Scientist: The target is an HMA domain-containing protein from Gemmatimonadota.

Target sequence: MEQVKFKIEGMTCHHCVHAVTSRLAKTPGVKVEDVQIGSATIMRDPALATIDQIEEAIADEGYTASVR

Starting nanobody sequence: QVQLVESGGGLVQAGGSLKVSCAASGRTDSIKTMAWFRQAPGKEREFVSGISRLGRTQYADSVKGRFTISRDNTKNTVSLQMDSLKPEDTAVYYCAATEKFYKYEDPAENYAYWGQGTQVTVSS

All structures and binding effects here are computed, not measured.

Numbering sequentially along each chain, the first trial is K103R in the nanobody's CDR3. Does it make the association less stable?

Colleague: The starting design has no reliable docking position, so K103 has no known contacts. And no, predicted stability is about the same. The variant is just as hard to place, and arginine keeps lysine's positive charge. The starting design remains the current lead.

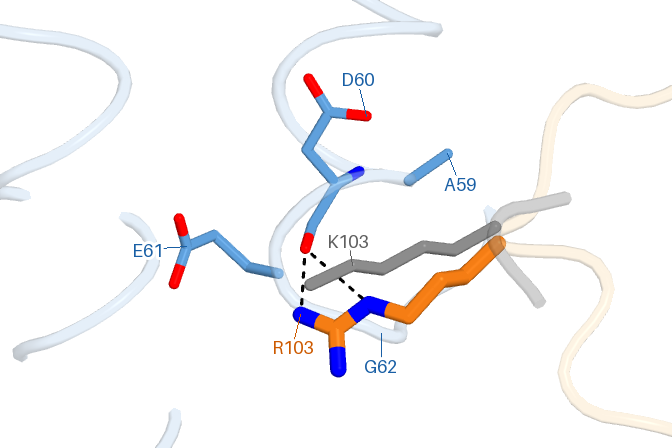
K103R near target A59, D60, E61 and G62, with the old side chain gray, the new one orange and target residues blue. Each close-up shows one of several predicted models, with close polar atoms joined by dashes; the text goes by what most predictions agree on, which may be fewer bonds.

Scientist: Is F101H, also in CDR3, a weaker or stronger partner for the target?

Colleague: F101's contacts are likewise unknown. The variant is predicted to be weaker. Histidine brings a smaller, more polar ring, but without a dependable pose I can't tie the loss to a contact.

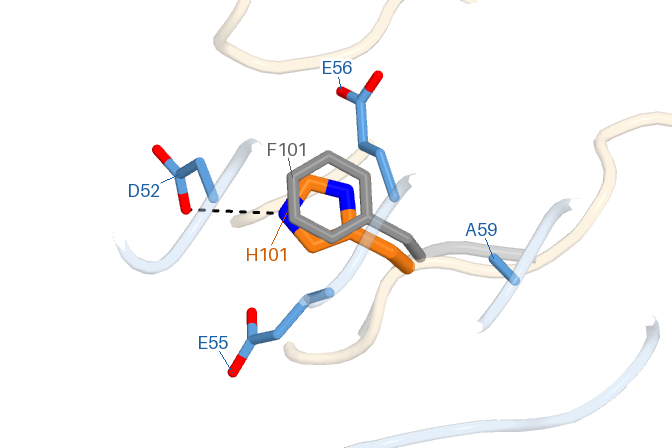
F101H with target D52, E55, E56 and A59.

Scientist: Can I order K32Y, in CDR1, without worrying about losing binding?

Colleague: K32 has no established partner yet. No, predicted binding drops. The placement stays uncertain, though losing a positive charge could matter against a target rich in acidic residues.

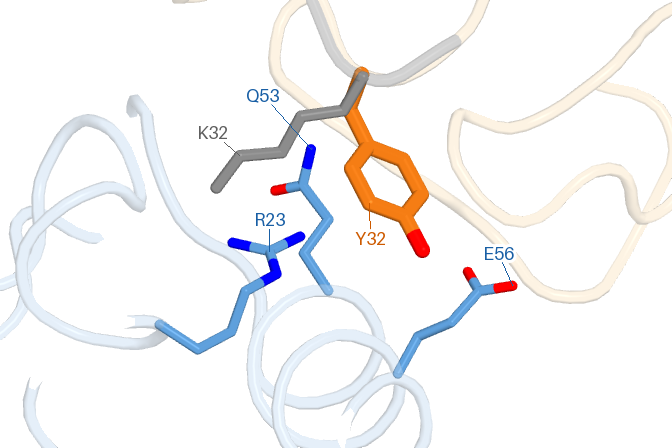
K32Y, with the old binder laid onto the new pose, and target R23, Q53 and E56.

Scientist: How does F101M affect recognition of the target?

Colleague: This again replaces the unplaced phenylalanine, and modelled recognition looks essentially the same. No clear pose emerges. Flexible, nonpolar methionine seems an acceptable substitute, but it isn't carried forward.

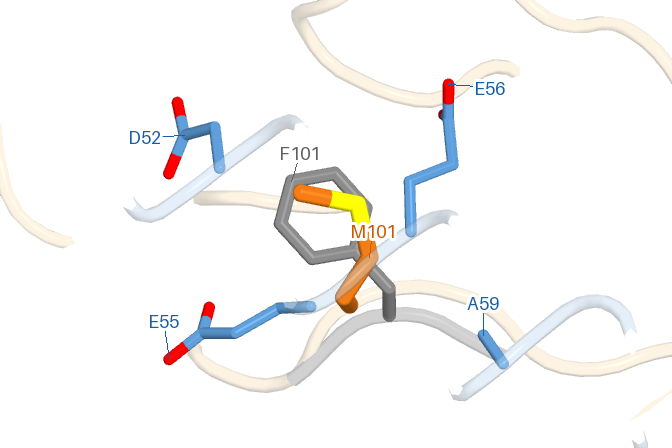
F101M beside target D52, E55, E56 and A59.

Scientist: Would you keep L54A, in CDR2, or drop it?

Colleague: L54's partners are undefined at this stage. Either way; predicted binding hardly shifts. The variant does settle into a pose, with A54 against target D52, Q53 and E56. A small side chain apparently fits there, but the current lead keeps leucine.

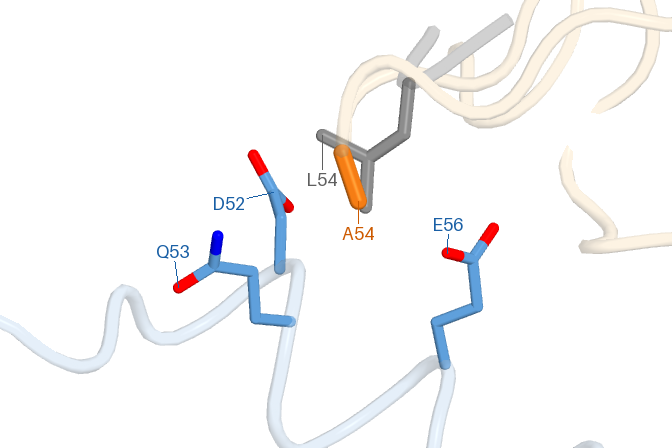
L54A with target D52, Q53 and E56.

Scientist: Categorise F101L: affinity-enhancing, affinity-reducing or affinity-neutral.

Colleague: There are still no contacts to assign to F101. The prediction is affinity-reducing, and the pose remains unresolved. Since methionine is tolerated and leucine is not, being nonpolar seems insufficient, and shape may matter.

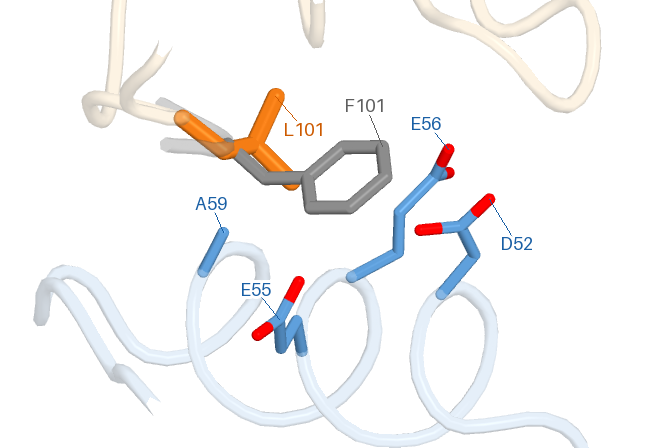
F101L alongside target D52, E55, E56 and A59.

Scientist: Does L54F make the association less stable?

Colleague: The leucine has no firm placement in the current lead. Yes, the modelled association becomes less stable. Unlike the alanine variant, this one finds no convincing pose, which suggests that a rigid ring is too bulky here.

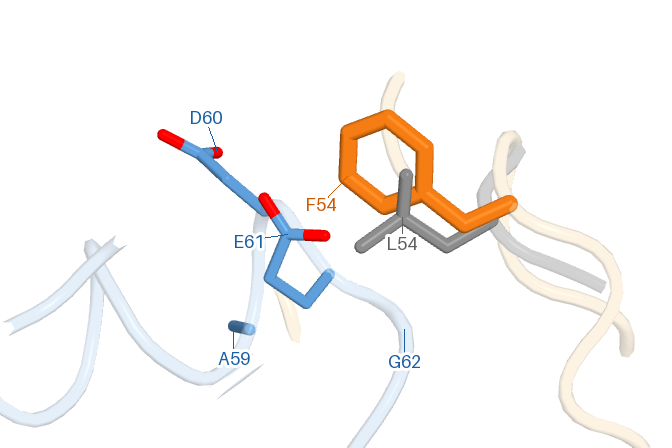
L54F, with the old binder laid onto the new pose, and target A59, D60, E61 and G62.

Scientist: Is R56I, in CDR2, a weaker or stronger partner?

Colleague: What the nanobody's R56 touches is unknown so far. The variant is weaker, by prediction, and can't be placed reliably. Isoleucine removes both reach and positive charge, either of which might help against acidic side chains.

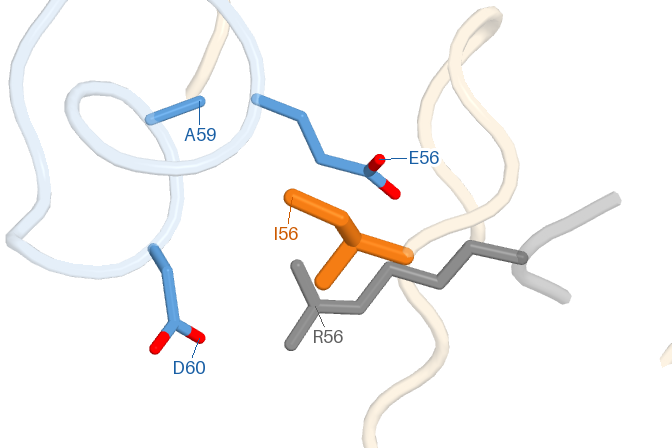
R56I near target E56, A59 and D60.

Scientist: Can I order R53E, in the same loop, without losing binding?

Colleague: The nanobody's R53 also lacks an assigned partner. No, binding is expected to drop. There is no trustworthy pose, but turning a positive charge negative could plausibly repel an acidic surface.

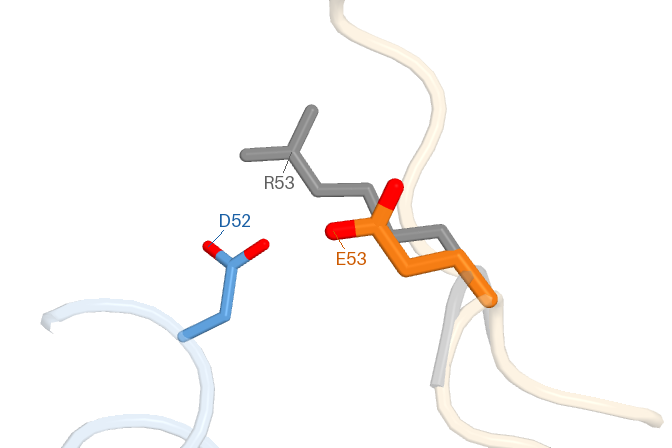
R53E with target D52.

Scientist: Help me understand what F101R does to recognition.

Colleague: F101's surroundings remain uncertain. Predicted recognition suffers, again without a settled pose. Evidently, adding positive charge doesn't help at every position, even against this target.

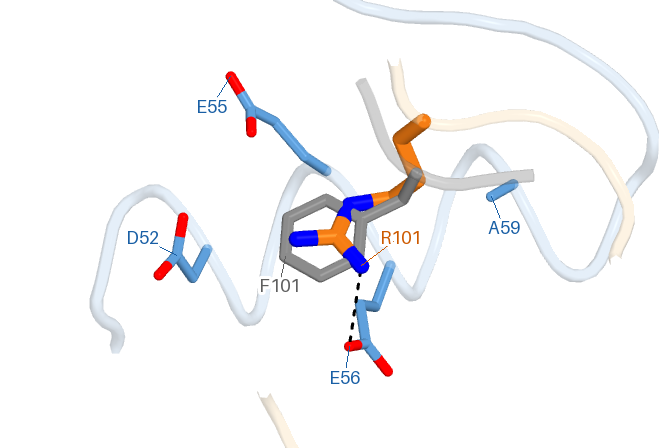
F101R with target D52, E55, E56 and A59.

Scientist: Would you keep or drop E105M, in CDR3?

Colleague: E105 has no known contact in the starting design. Keep it; predicted binding improves greatly, and this becomes the current lead. The nanobody now has a defined pose, yet M105 makes no consistent contact with the target, so contacts don't explain the gain. Removing a negative charge may ease repulsion, or methionine may favor a useful loop shape.

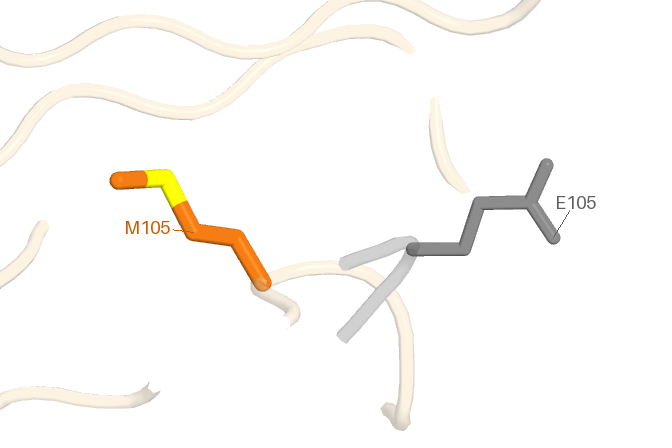
E105M, with the old binder laid onto the new pose and no target residue close enough to be drawn.

Scientist: With M105 in place, categorise the effect of F101V on affinity.

Colleague: In the current lead, F101 rests against target D52, E55 and E56. The mutation is predicted to be strongly affinity-enhancing, and it is carried forward. V101 touches E55, E56 and A59, giving up D52, against which the nanobody's R53 now packs. Compact valine may seat better on this helix and leave room for the arginine. The earlier mutations here lacked M105, so they aren't a direct comparison.

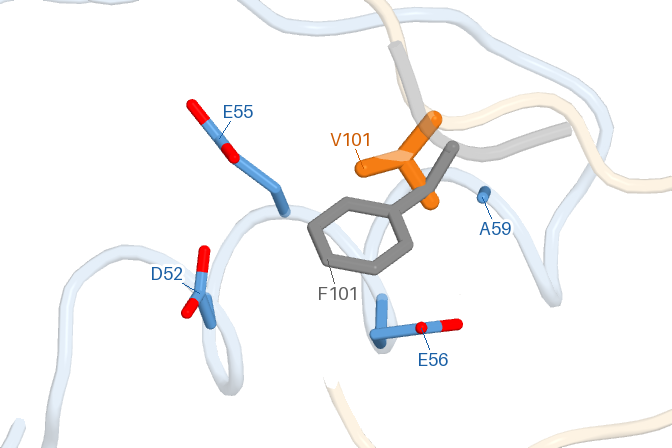
F101V against target D52, E55, E56 and A59.

Scientist: Does S52Y, in CDR2, make the association less stable?

Colleague: The nanobody's S52 hydrogen-bonds to target E56. No, the computed association becomes more stable, so Y52 joins M105 and V101 in the current lead. Tyrosine trades the hydrogen bond for packing against E56, and the nanobody's R56 gains a salt bridge to target D60. The ring may cover the glutamate's carbon chain while helping to position the loop.

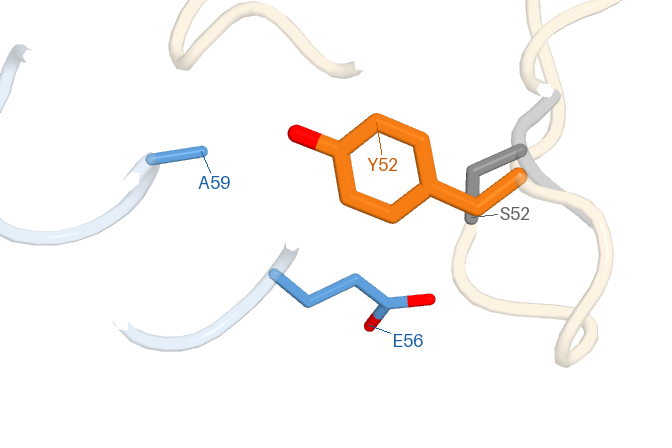
S52Y with target E56 and A59.

Scientist: In this background, is R53E a weaker or stronger partner?

Colleague: The nanobody's R53 now lies against target D52 and forms a salt bridge with it. The variant is predicted to be far weaker, and its pose is no longer dependable. Glutamate would replace an attraction with like charges facing each other, which also fits the earlier loss from this mutation.

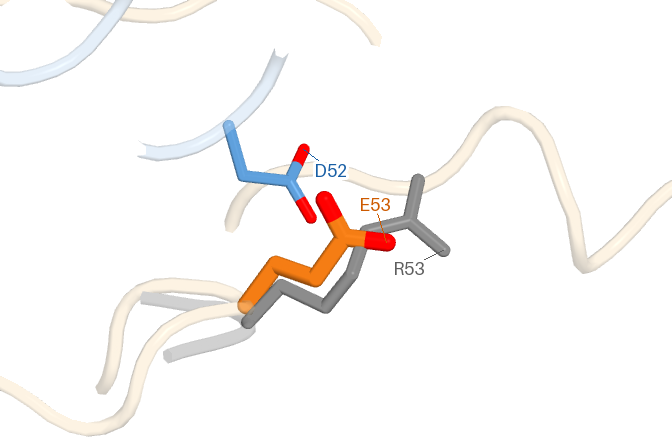
R53E, with the variant laid onto the earlier design's pose, and target D52.

Scientist: Can I order Y52T without worrying about binding?

Colleague: The nanobody's Y52 leans on target E56. No, predicted binding drops sharply. T52 both touches and hydrogen-bonds to E56, but the nanobody's V101 loses contact with target E55. Serine and threonine each make that hydrogen bond and each do worse than tyrosine, so the ring's broad surface probably matters more.

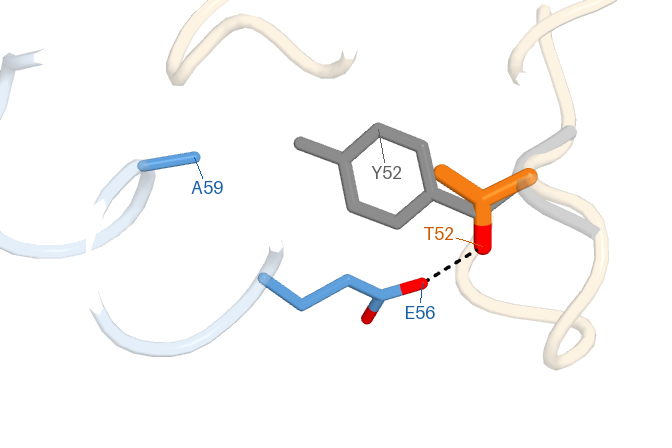
Y52T beside target E56 and A59.

Scientist: What is the effect of L54Y on recognition?

Colleague: The nanobody's L54 nestles against target D52, Q53 and E56. Modelled recognition suffers badly, and the variant has no clear docking position. With alanine tolerated earlier and both aromatics disfavored, this spot on the helix seems to have little room for a ring.

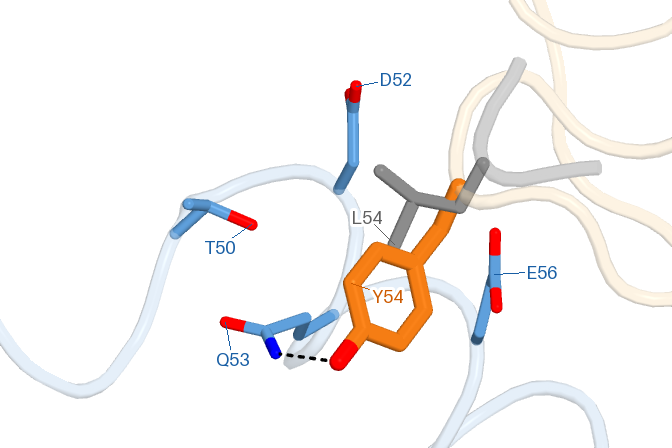
L54Y with target T50, D52, Q53 and E56.

Scientist: Would you keep R56Y or drop it?

Colleague: The nanobody's R56 forms salt bridges with target E56 and D60. Drop it; predicted binding suffers greatly. Y56 holds no lasting contact with the target, and a new hydrogen bond from the nanobody's L54 backbone to target E56 doesn't compensate. Like isoleucine, tyrosine lacks the positive charge that these carboxylates appear to favor.

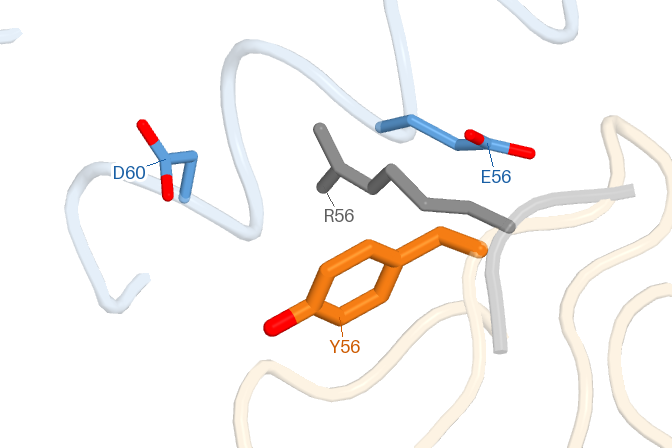
R56Y near target E56 and D60.

Scientist: Which design comes out best overall?

Colleague: The one carrying E105M, F101V and S52Y. It is predicted to bind far better than the start, and its modelled interface is well defined.

Final sequence: QVQLVESGGGLVQAGGSLKVSCAASGRTDSIKTMAWFRQAPGKEREFVSGIYRLGRTQYADSVKGRFTISRDNTKNTVSLQMDSLKPEDTAVYYCAATEKVYKYMDPAENYAYWGQGTQVTVSS

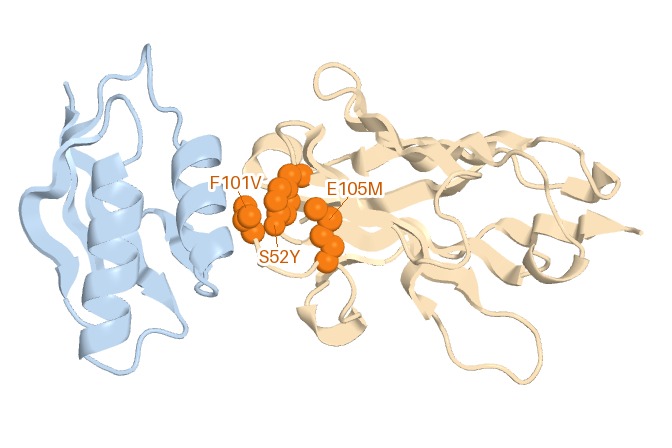
The whole final complex, with the target pale blue, the binder pale orange and side chains that differ from the start as orange spheres.

Scientist: So what does this target want from a binder?

Colleague: The predictions favor positive side chains arranged along the target's acidic helix, from D52 to D60. The nanobody's K32 pairs with target D52 and E55, its R53 with D52, and its R56 with E56 and D60. Mutations that remove those charges all weaken predicted binding.

Among those charges, the predictions favor packing groups of the right size. In the nanobody, that means tyrosine at 52 against target E56, a modest aliphatic residue at 54 against D52, Q53 and E56, and compact valine at 101 against E55, E56 and A59.

CDR3 extends the interface beyond the helix. Its K100 forms a salt bridge with target E9 and touches T64 on the strands, Y102 also meets T64, and K103 rests against the loop residue G62. Positions 100 and 102 are never varied, so their preferences are unknown. Methionine is favored over glutamate at 105, despite making no steady contact.

In the nanobody, the predictions argue against an acid at 53, aromatic rings at 54, uncharged replacements at 32 or 56, and trading the tyrosine at 52 for a small hydrogen-bonding residue. Histidine, leucine and arginine at 101 are also disfavored, at least in the starting background.